# Designing a minibinder for bacterial ribonuclease HII

Target, ribonuclease HII: MRTKFDRSLLPPAPNLAFEQALWHQGILRVAGLDEAGRGALAGPVYAAGVILPMGSDGLAEALAGVRDSKQLTPRQREQLTPIIQMRALAWSVGWAEASEIDEQGIALASRLAFCRALEGLRMPAEHLLLDYFRLPEVELAQTALVKGDQRSLSIACASILAKTARDAFMRAEEAYFPGYGFAQNKGYGTAKHRAALDALGPCPLHRRSFNWAG

Starting binder: MPDYSEEELEELARSKGMRILFDGDHVYLGPGDVEVLEEVKRNFGEYMLYLIVAFHRYLRRKREQ

All structures and binding effects described here come from computation, and none is a laboratory measurement.

## The far end of the binder's second helix

Q: What does the change His56Asn do in the binder's second helix?

A: Predicted affinity decreases sharply. The histidine rests against the target's Pro44, Tyr46, Trp95 and Phe169, hydrogen bonding to Tyr46 and Trp95. With asparagine, the binder cannot be placed reliably. A small amide probably cannot replace a ring that both packs and bonds.

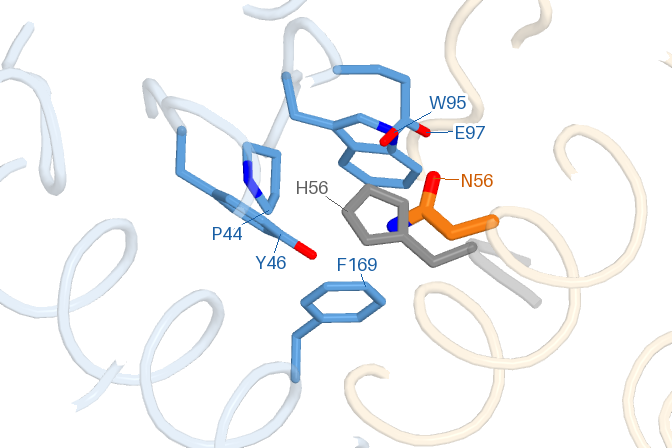
His56Asn overlaid on the earlier pose near target Tyr46, Trp95 and Phe169, with the old side chain gray, the new one orange and target residues blue. Here and below, any dashes link polar atoms that lie close in one sampled model; the description keeps to bonds found in a majority of the models.

Q: What about His56Glu, together with Phe44Glu in the same helix and Tyr28Leu in the second strand?

A: This trial ranks far lower, with no dependable bound structure. Originally, Tyr28 lies against target Glu119 and Gly120, and Phe44 against target Gln85. Losing His56 may be enough to explain the drop, although the three effects are not separated.

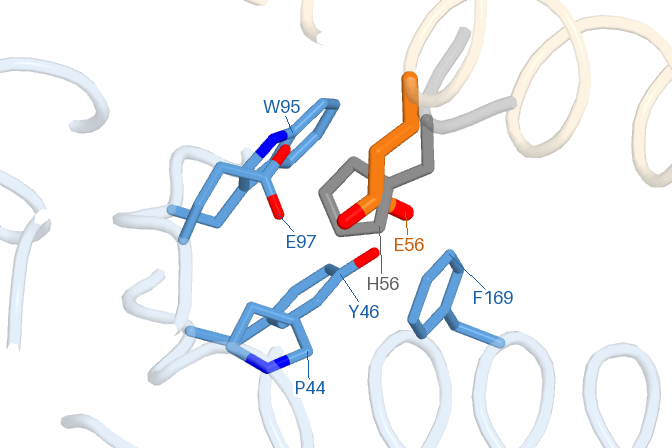
His56Glu overlaid on the earlier pose, beside target Tyr46, Trp95 and Phe169.

Q: How does Val27Leu in the second strand fare with Arg63Ile near the helix's end?

A: It is a much poorer predicted binder, and its placement is uncertain. Val27 touches target Trp95, while Arg63 forms a salt bridge with target Glu100. The larger leucine, the lost charge or both could be responsible.

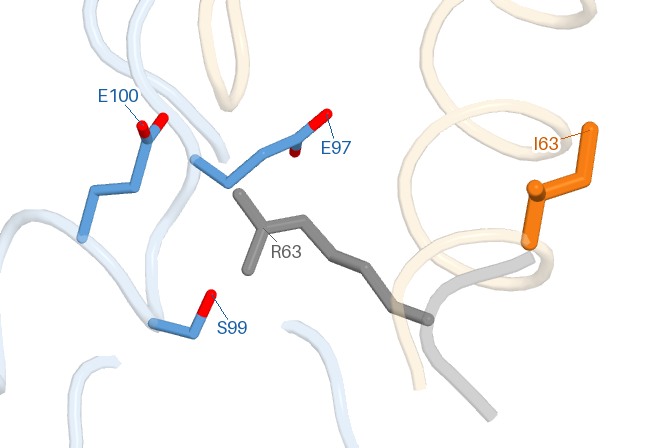
Arg63Ile overlaid on the earlier pose, near target Glu97 and Glu100.

Q: Suppose the helix takes Arg57Ile, Leu59His and Arg63Asn?

A: The set is expected to reduce affinity greatly, and no convincing complex emerges. Leu59 only grazes the target, but the two arginines pair with its Glu173 and Glu100. Removing positive charges opposite these acids is a plausible cause.

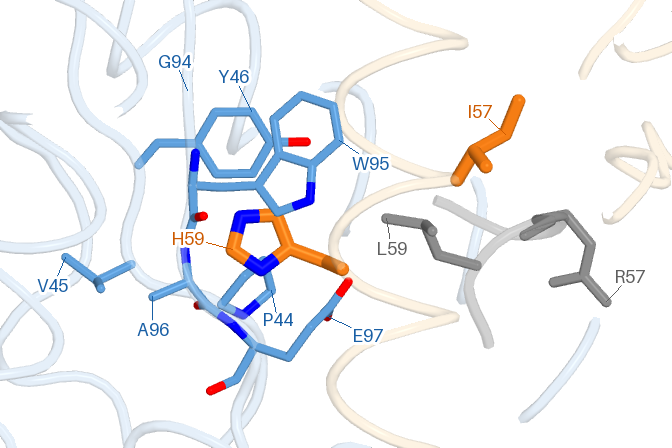
Arg57Ile and Leu59His overlaid on the earlier pose, with target Tyr46, Trp95 and Glu97.

## The second strand and the middle of the helix

Q: What happens with Tyr28Thr alone?

A: Predicted affinity is about unchanged. Tyrosine covers target Glu119 and Gly120, whereas threonine just brushes Gly120, so the ring's packing seems dispensable. The starting design remains the running best.

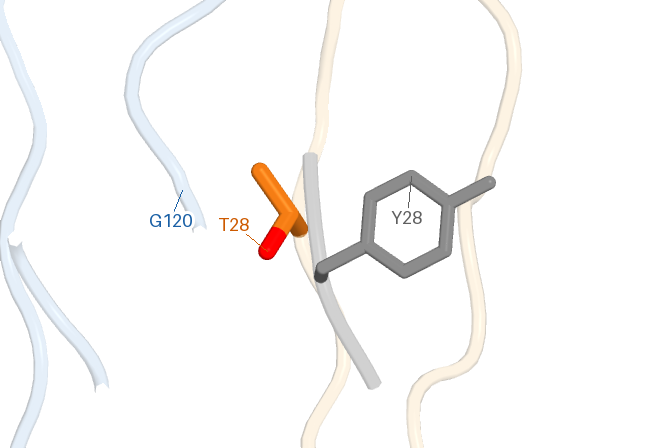
Tyr28Thr near target Gly120, with the old binder overlaid on the new pose.

Q: And if Tyr28Thr comes with Pro31Glu in the strand and Leu49Met in the helix?

A: Predicted affinity increases greatly, and all three changes enter the running best. Thr28 now hydrogen bonds to the backbone of target Arg116. Glu31 keeps proline's packing against target Trp91 and Arg122, adding a backbone hydrogen bond to the former and a salt bridge to the latter. Met49 retains target Thr164 and Ala168 and also reaches Glu78.

Elsewhere, binder Arg19 and Gly32 gain hydrogen bonds to the target. Proline lacks a backbone NH, so replacing it may extend the pairing between binder and target strands, but no single change can take the credit.

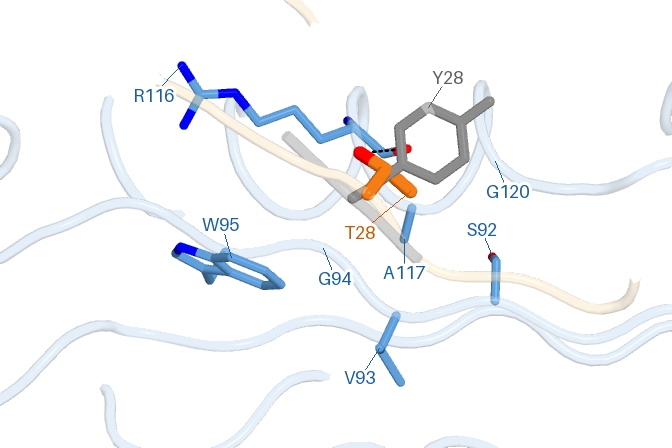
Tyr28Thr among target Val93, Arg116 and Gly120.

Q: What follows from Glu31Leu in this strand?

A: The design ranks higher and becomes the running best. Leucine gives up the salt bridge but keeps the backbone bond to target Trp91 and the packing against Trp91 and Arg122. A nonpolar side chain apparently suits the indole ring and arginine's hydrocarbon stem better than a charge does.

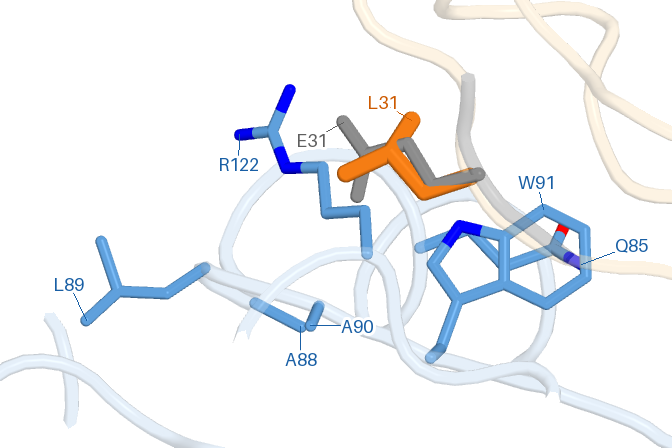
Glu31Leu beside target Trp91 and Arg122.

Q: How do Leu31Gly and the mid-helix change Ile52Ser compare?

A: The pair is far inferior by the score. Gly31 keeps the backbone bond but has no side chain to pack. Ser52 scarcely reaches target Tyr46, Trp95 and Ala165, where isoleucine fits closely. Lost hydrophobic contact at either site could explain the result.

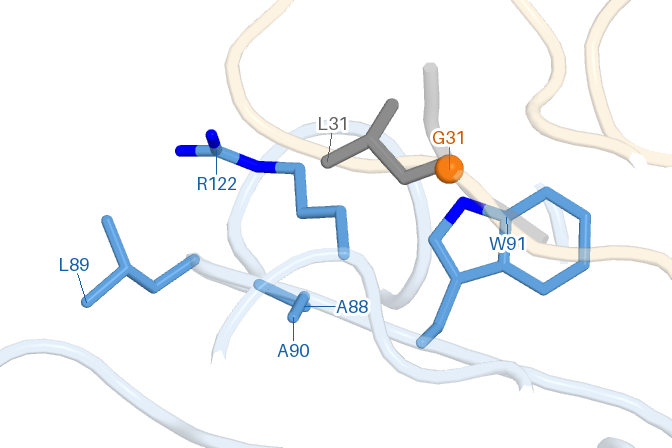
Leu31Gly with target Ala90, Trp91 and Arg122.

Q: What is the effect of Met49Arg in the helix?

A: It ranks about level, so Met49 stays. Arginine keeps the contacts with target Thr164 and Ala168 and touches Glu78, but brings its charge near target Arg171. Attraction and repulsion may roughly cancel.

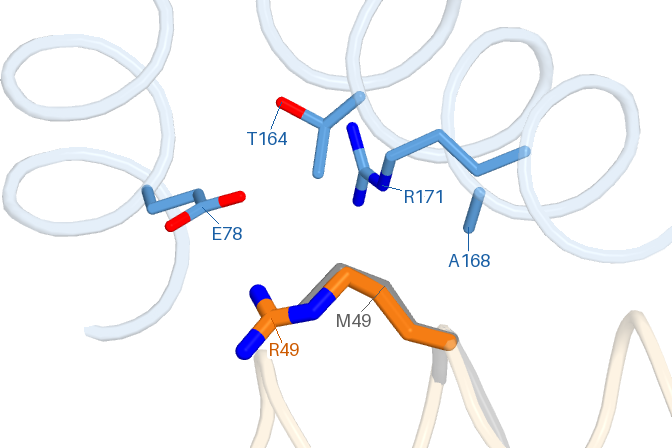
Met49Arg among target Glu78, Thr164, Ala168 and Arg171.

## The helix's charged face and the binder's sheet

Q: Where do Arg57Gln and Arg63Val leave the design?

A: They leave it ranked far lower, without a trustworthy pose. In the running best, Arg57 packs against and hydrogen bonds to target Tyr176, while Arg63 pairs with target Glu97. Shorter, neutral side chains probably cannot reproduce those interactions.

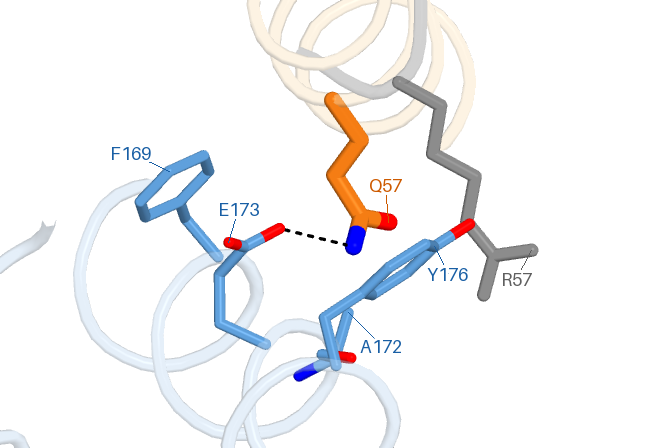
Arg57Gln near target Glu173 and Tyr176.

Q: What if Thr28Tyr and Leu31Ile in the strand accompany Phe55Ile in the helix?

A: Predicted affinity falls steeply, and the binder shifts. Tyr28 touches target Gly120 but loses the bond to Arg116, Ile31 loses its backbone bond to target Trp91, and Ile55 leaves target Trp95. Disrupted strand pairing may matter, though which change triggers it is unclear.

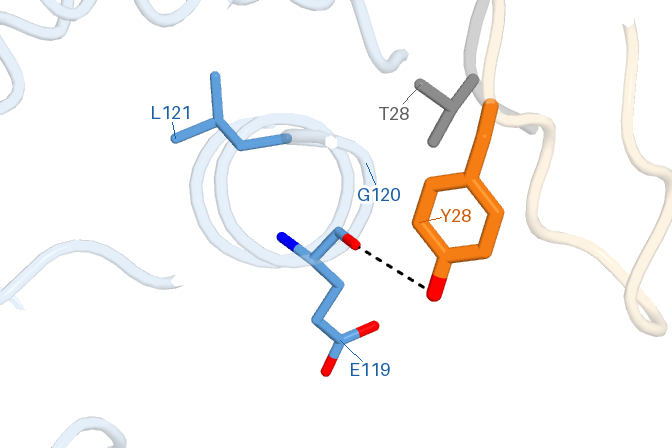
Thr28Tyr near target Glu119 and Gly120, with the old binder overlaid on the new pose.

Q: Does Leu59Phe, late in the helix, make a difference?

A: It is expected to leave affinity much the same and is not kept. Leucine only skims target Trp95 and Glu97, and phenylalanine finds no lasting partner. The salt bridge from binder Arg63 to target Glu97 also disappears, without evident cost.

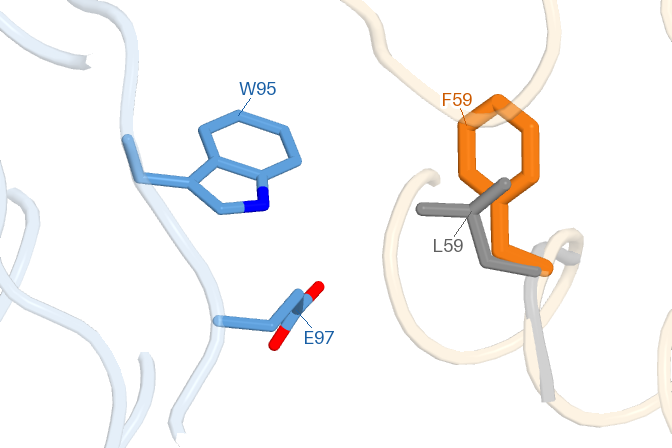
Leu59Phe with target Trp95 and Glu97.

Q: What comes of Arg19Ala in the first strand, Leu29Ile in the second and Ile52Leu in the helix?

A: The result is a much poorer predicted binder. Ala19 cannot make arginine's hydrogen bonds to the backbone of target Gly120 and Leu121, and Ile29 loses the backbone pairing with target Val93. Leu52 trades target Tyr46 for Val93. Any of these could contribute.

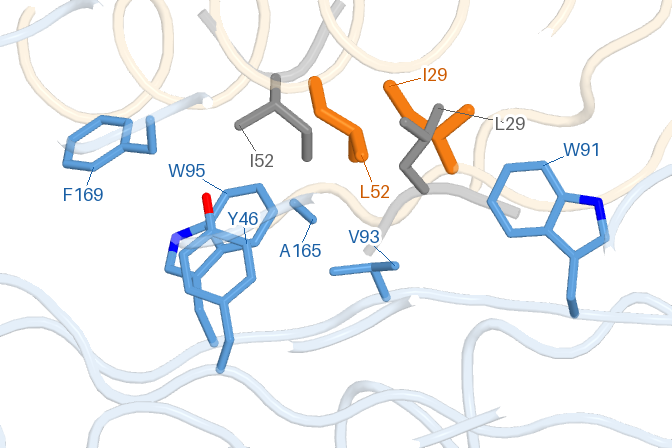
Ile52Leu and Leu29Ile among target Tyr46, Trp91, Val93 and Trp95.

Q: How about Thr28Gln with the helix changes Arg42Ile and Met49Tyr?

A: Together they are expected to reduce affinity substantially. Gln28 still lies against target Arg116 and Gly120 but lacks threonine's hydrogen bond. Ile42 loses arginine's packing with target Met86, while Tyr49 keeps target Thr164 and Ala168. These modest differences do not clearly explain so large a drop.

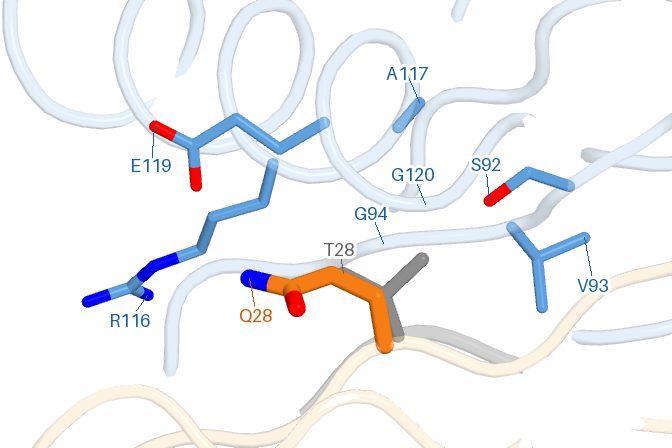
Thr28Gln beside target Arg116 and Gly120.

Q: What does Arg63Tyr do by itself?

A: Predicted affinity decreases greatly, and the binder's position becomes uncertain. Tyrosine cannot form arginine's salt bridge with target Glu97. Yet Leu59Phe loses that bridge harmlessly, so the positive charge near this acidic patch may matter more than one particular pairing.

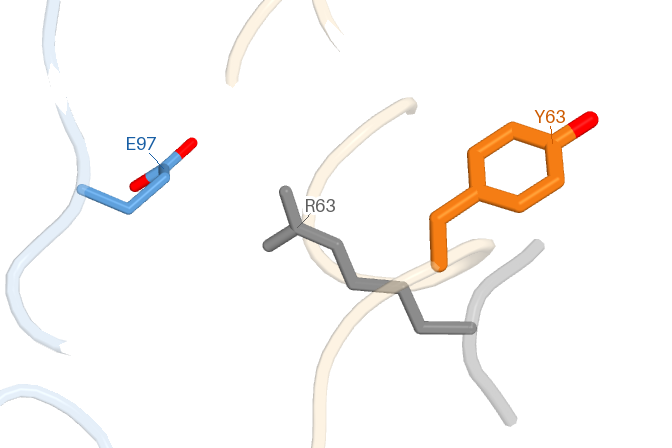
Arg63Tyr near target Glu97.

Q: And His26Lys, in the second strand?

A: It is far inferior by the score. Histidine packs against and hydrogen bonds to target Arg116, whereas lysine merely grazes target Glu119. The pose moves, and binder Met18 and Arg19 lose contacts. A flexible, positively charged side chain is probably a poor neighbor for the target's arginine.

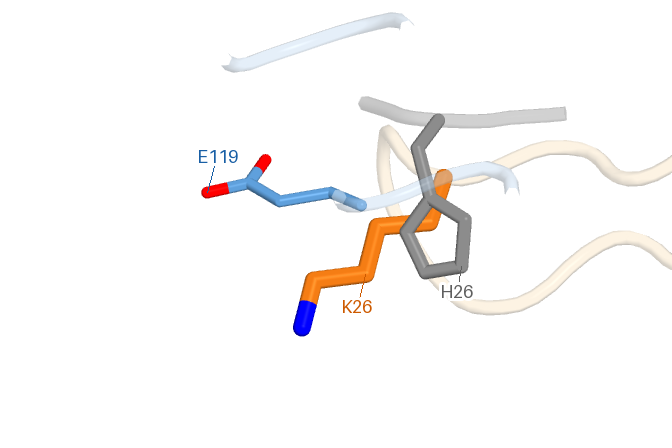
His26Lys near target Glu119, with the old binder overlaid on the new pose.

## The helix's hydrophobic face

Q: What happens when the helix carries Phe44Tyr and Phe55Ile?

A: The pair is expected to enhance affinity, and both join the running best. Tyr44 keeps target Gln85 and Met86 and adds Pro82, while Ile55 maintains the contact with target Trp95. Tyrosine's longer reach may help, but neither change is tested alone. Ile55 is evidently tolerated here, despite appearing earlier in a low-ranking combination.

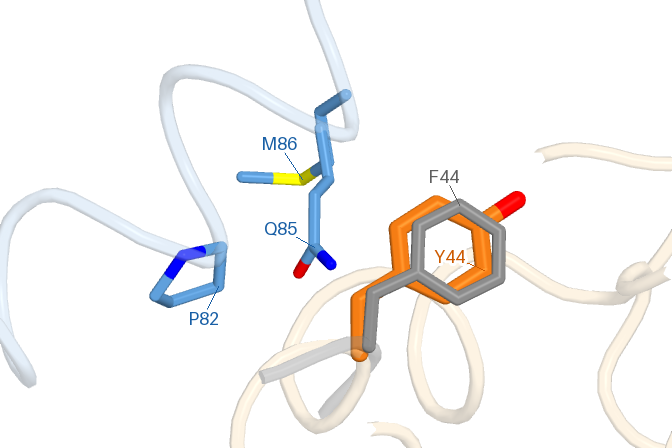
Phe44Tyr against target Pro82, Gln85 and Met86.

Q: How do Lys41Val, Arg42Tyr and Ile52Met fare along the same helix?

A: They rank far lower. Val41 still touches target Met86, and Tyr42 loses an already faint contact. Met52 exchanges target Ala165 for Val93, and binder Tyr44 loses target Pro82 and Met86. Isoleucine's shape may fit best at position 52, although every replacement there comes with other changes.

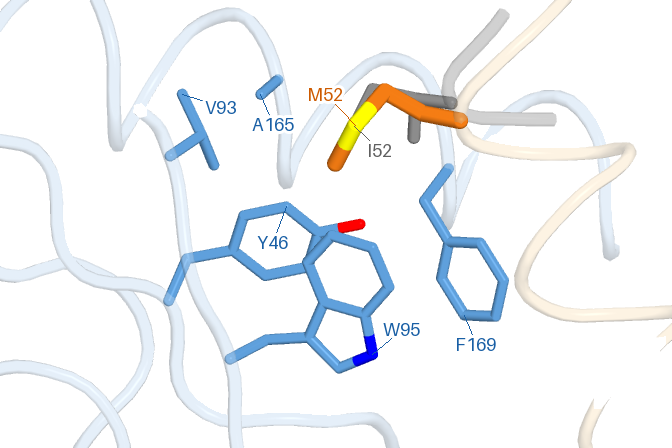
Ile52Met among target Tyr46, Val93, Trp95 and Ala165.

## The whole interface

The best design carries Tyr28Thr, Pro31Leu, Phe44Tyr, Leu49Met and Phe55Ile. It ranks far higher than the start, and its interface is predicted with confidence.

Final binder: MPDYSEEELEELARSKGMRILFDGDHVTLGLGDVEVLEEVKRNYGEYMMYLIVAIHRYLRRKREQ

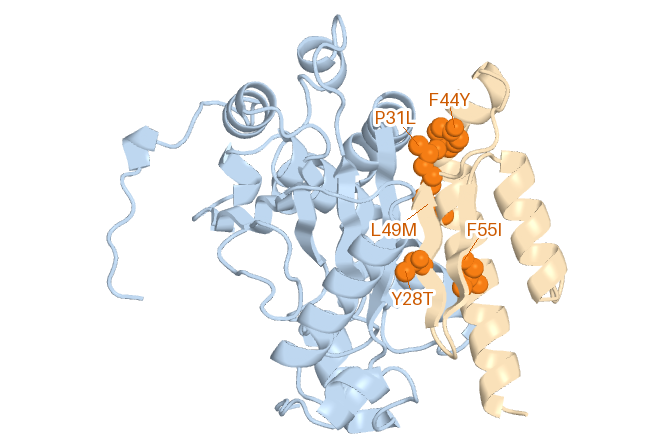
The final complex, with the target pale blue, the binder pale orange and side chains that differ from the start as orange spheres.

The predictions favor a binder strand that pairs with target Val93 and Trp91 through the backbone of positions 29 and 31, with leucine at both. Beside it, they favor His26 and a small residue such as Thr28 against target Arg116, and Arg19 reaching the backbone of target Gly120 and Leu121.

Along the binder's helix, the preferred pattern is an aromatic residue at 44, a long side chain at 49, and Ile52, a hydrophobic residue at 55 and His56 around target Trp95. Arginines at 57, 60 and 63 face target Tyr176, Glu173 and Glu97. Positions 49 and 59 allow some variation.

The clearest predicted penalties come from replacing binder His26, His56 or Arg63. Combined changes also argue, less directly, against shrinking positions 31 and 52, reshaping Ile52 or disturbing the strand pairing.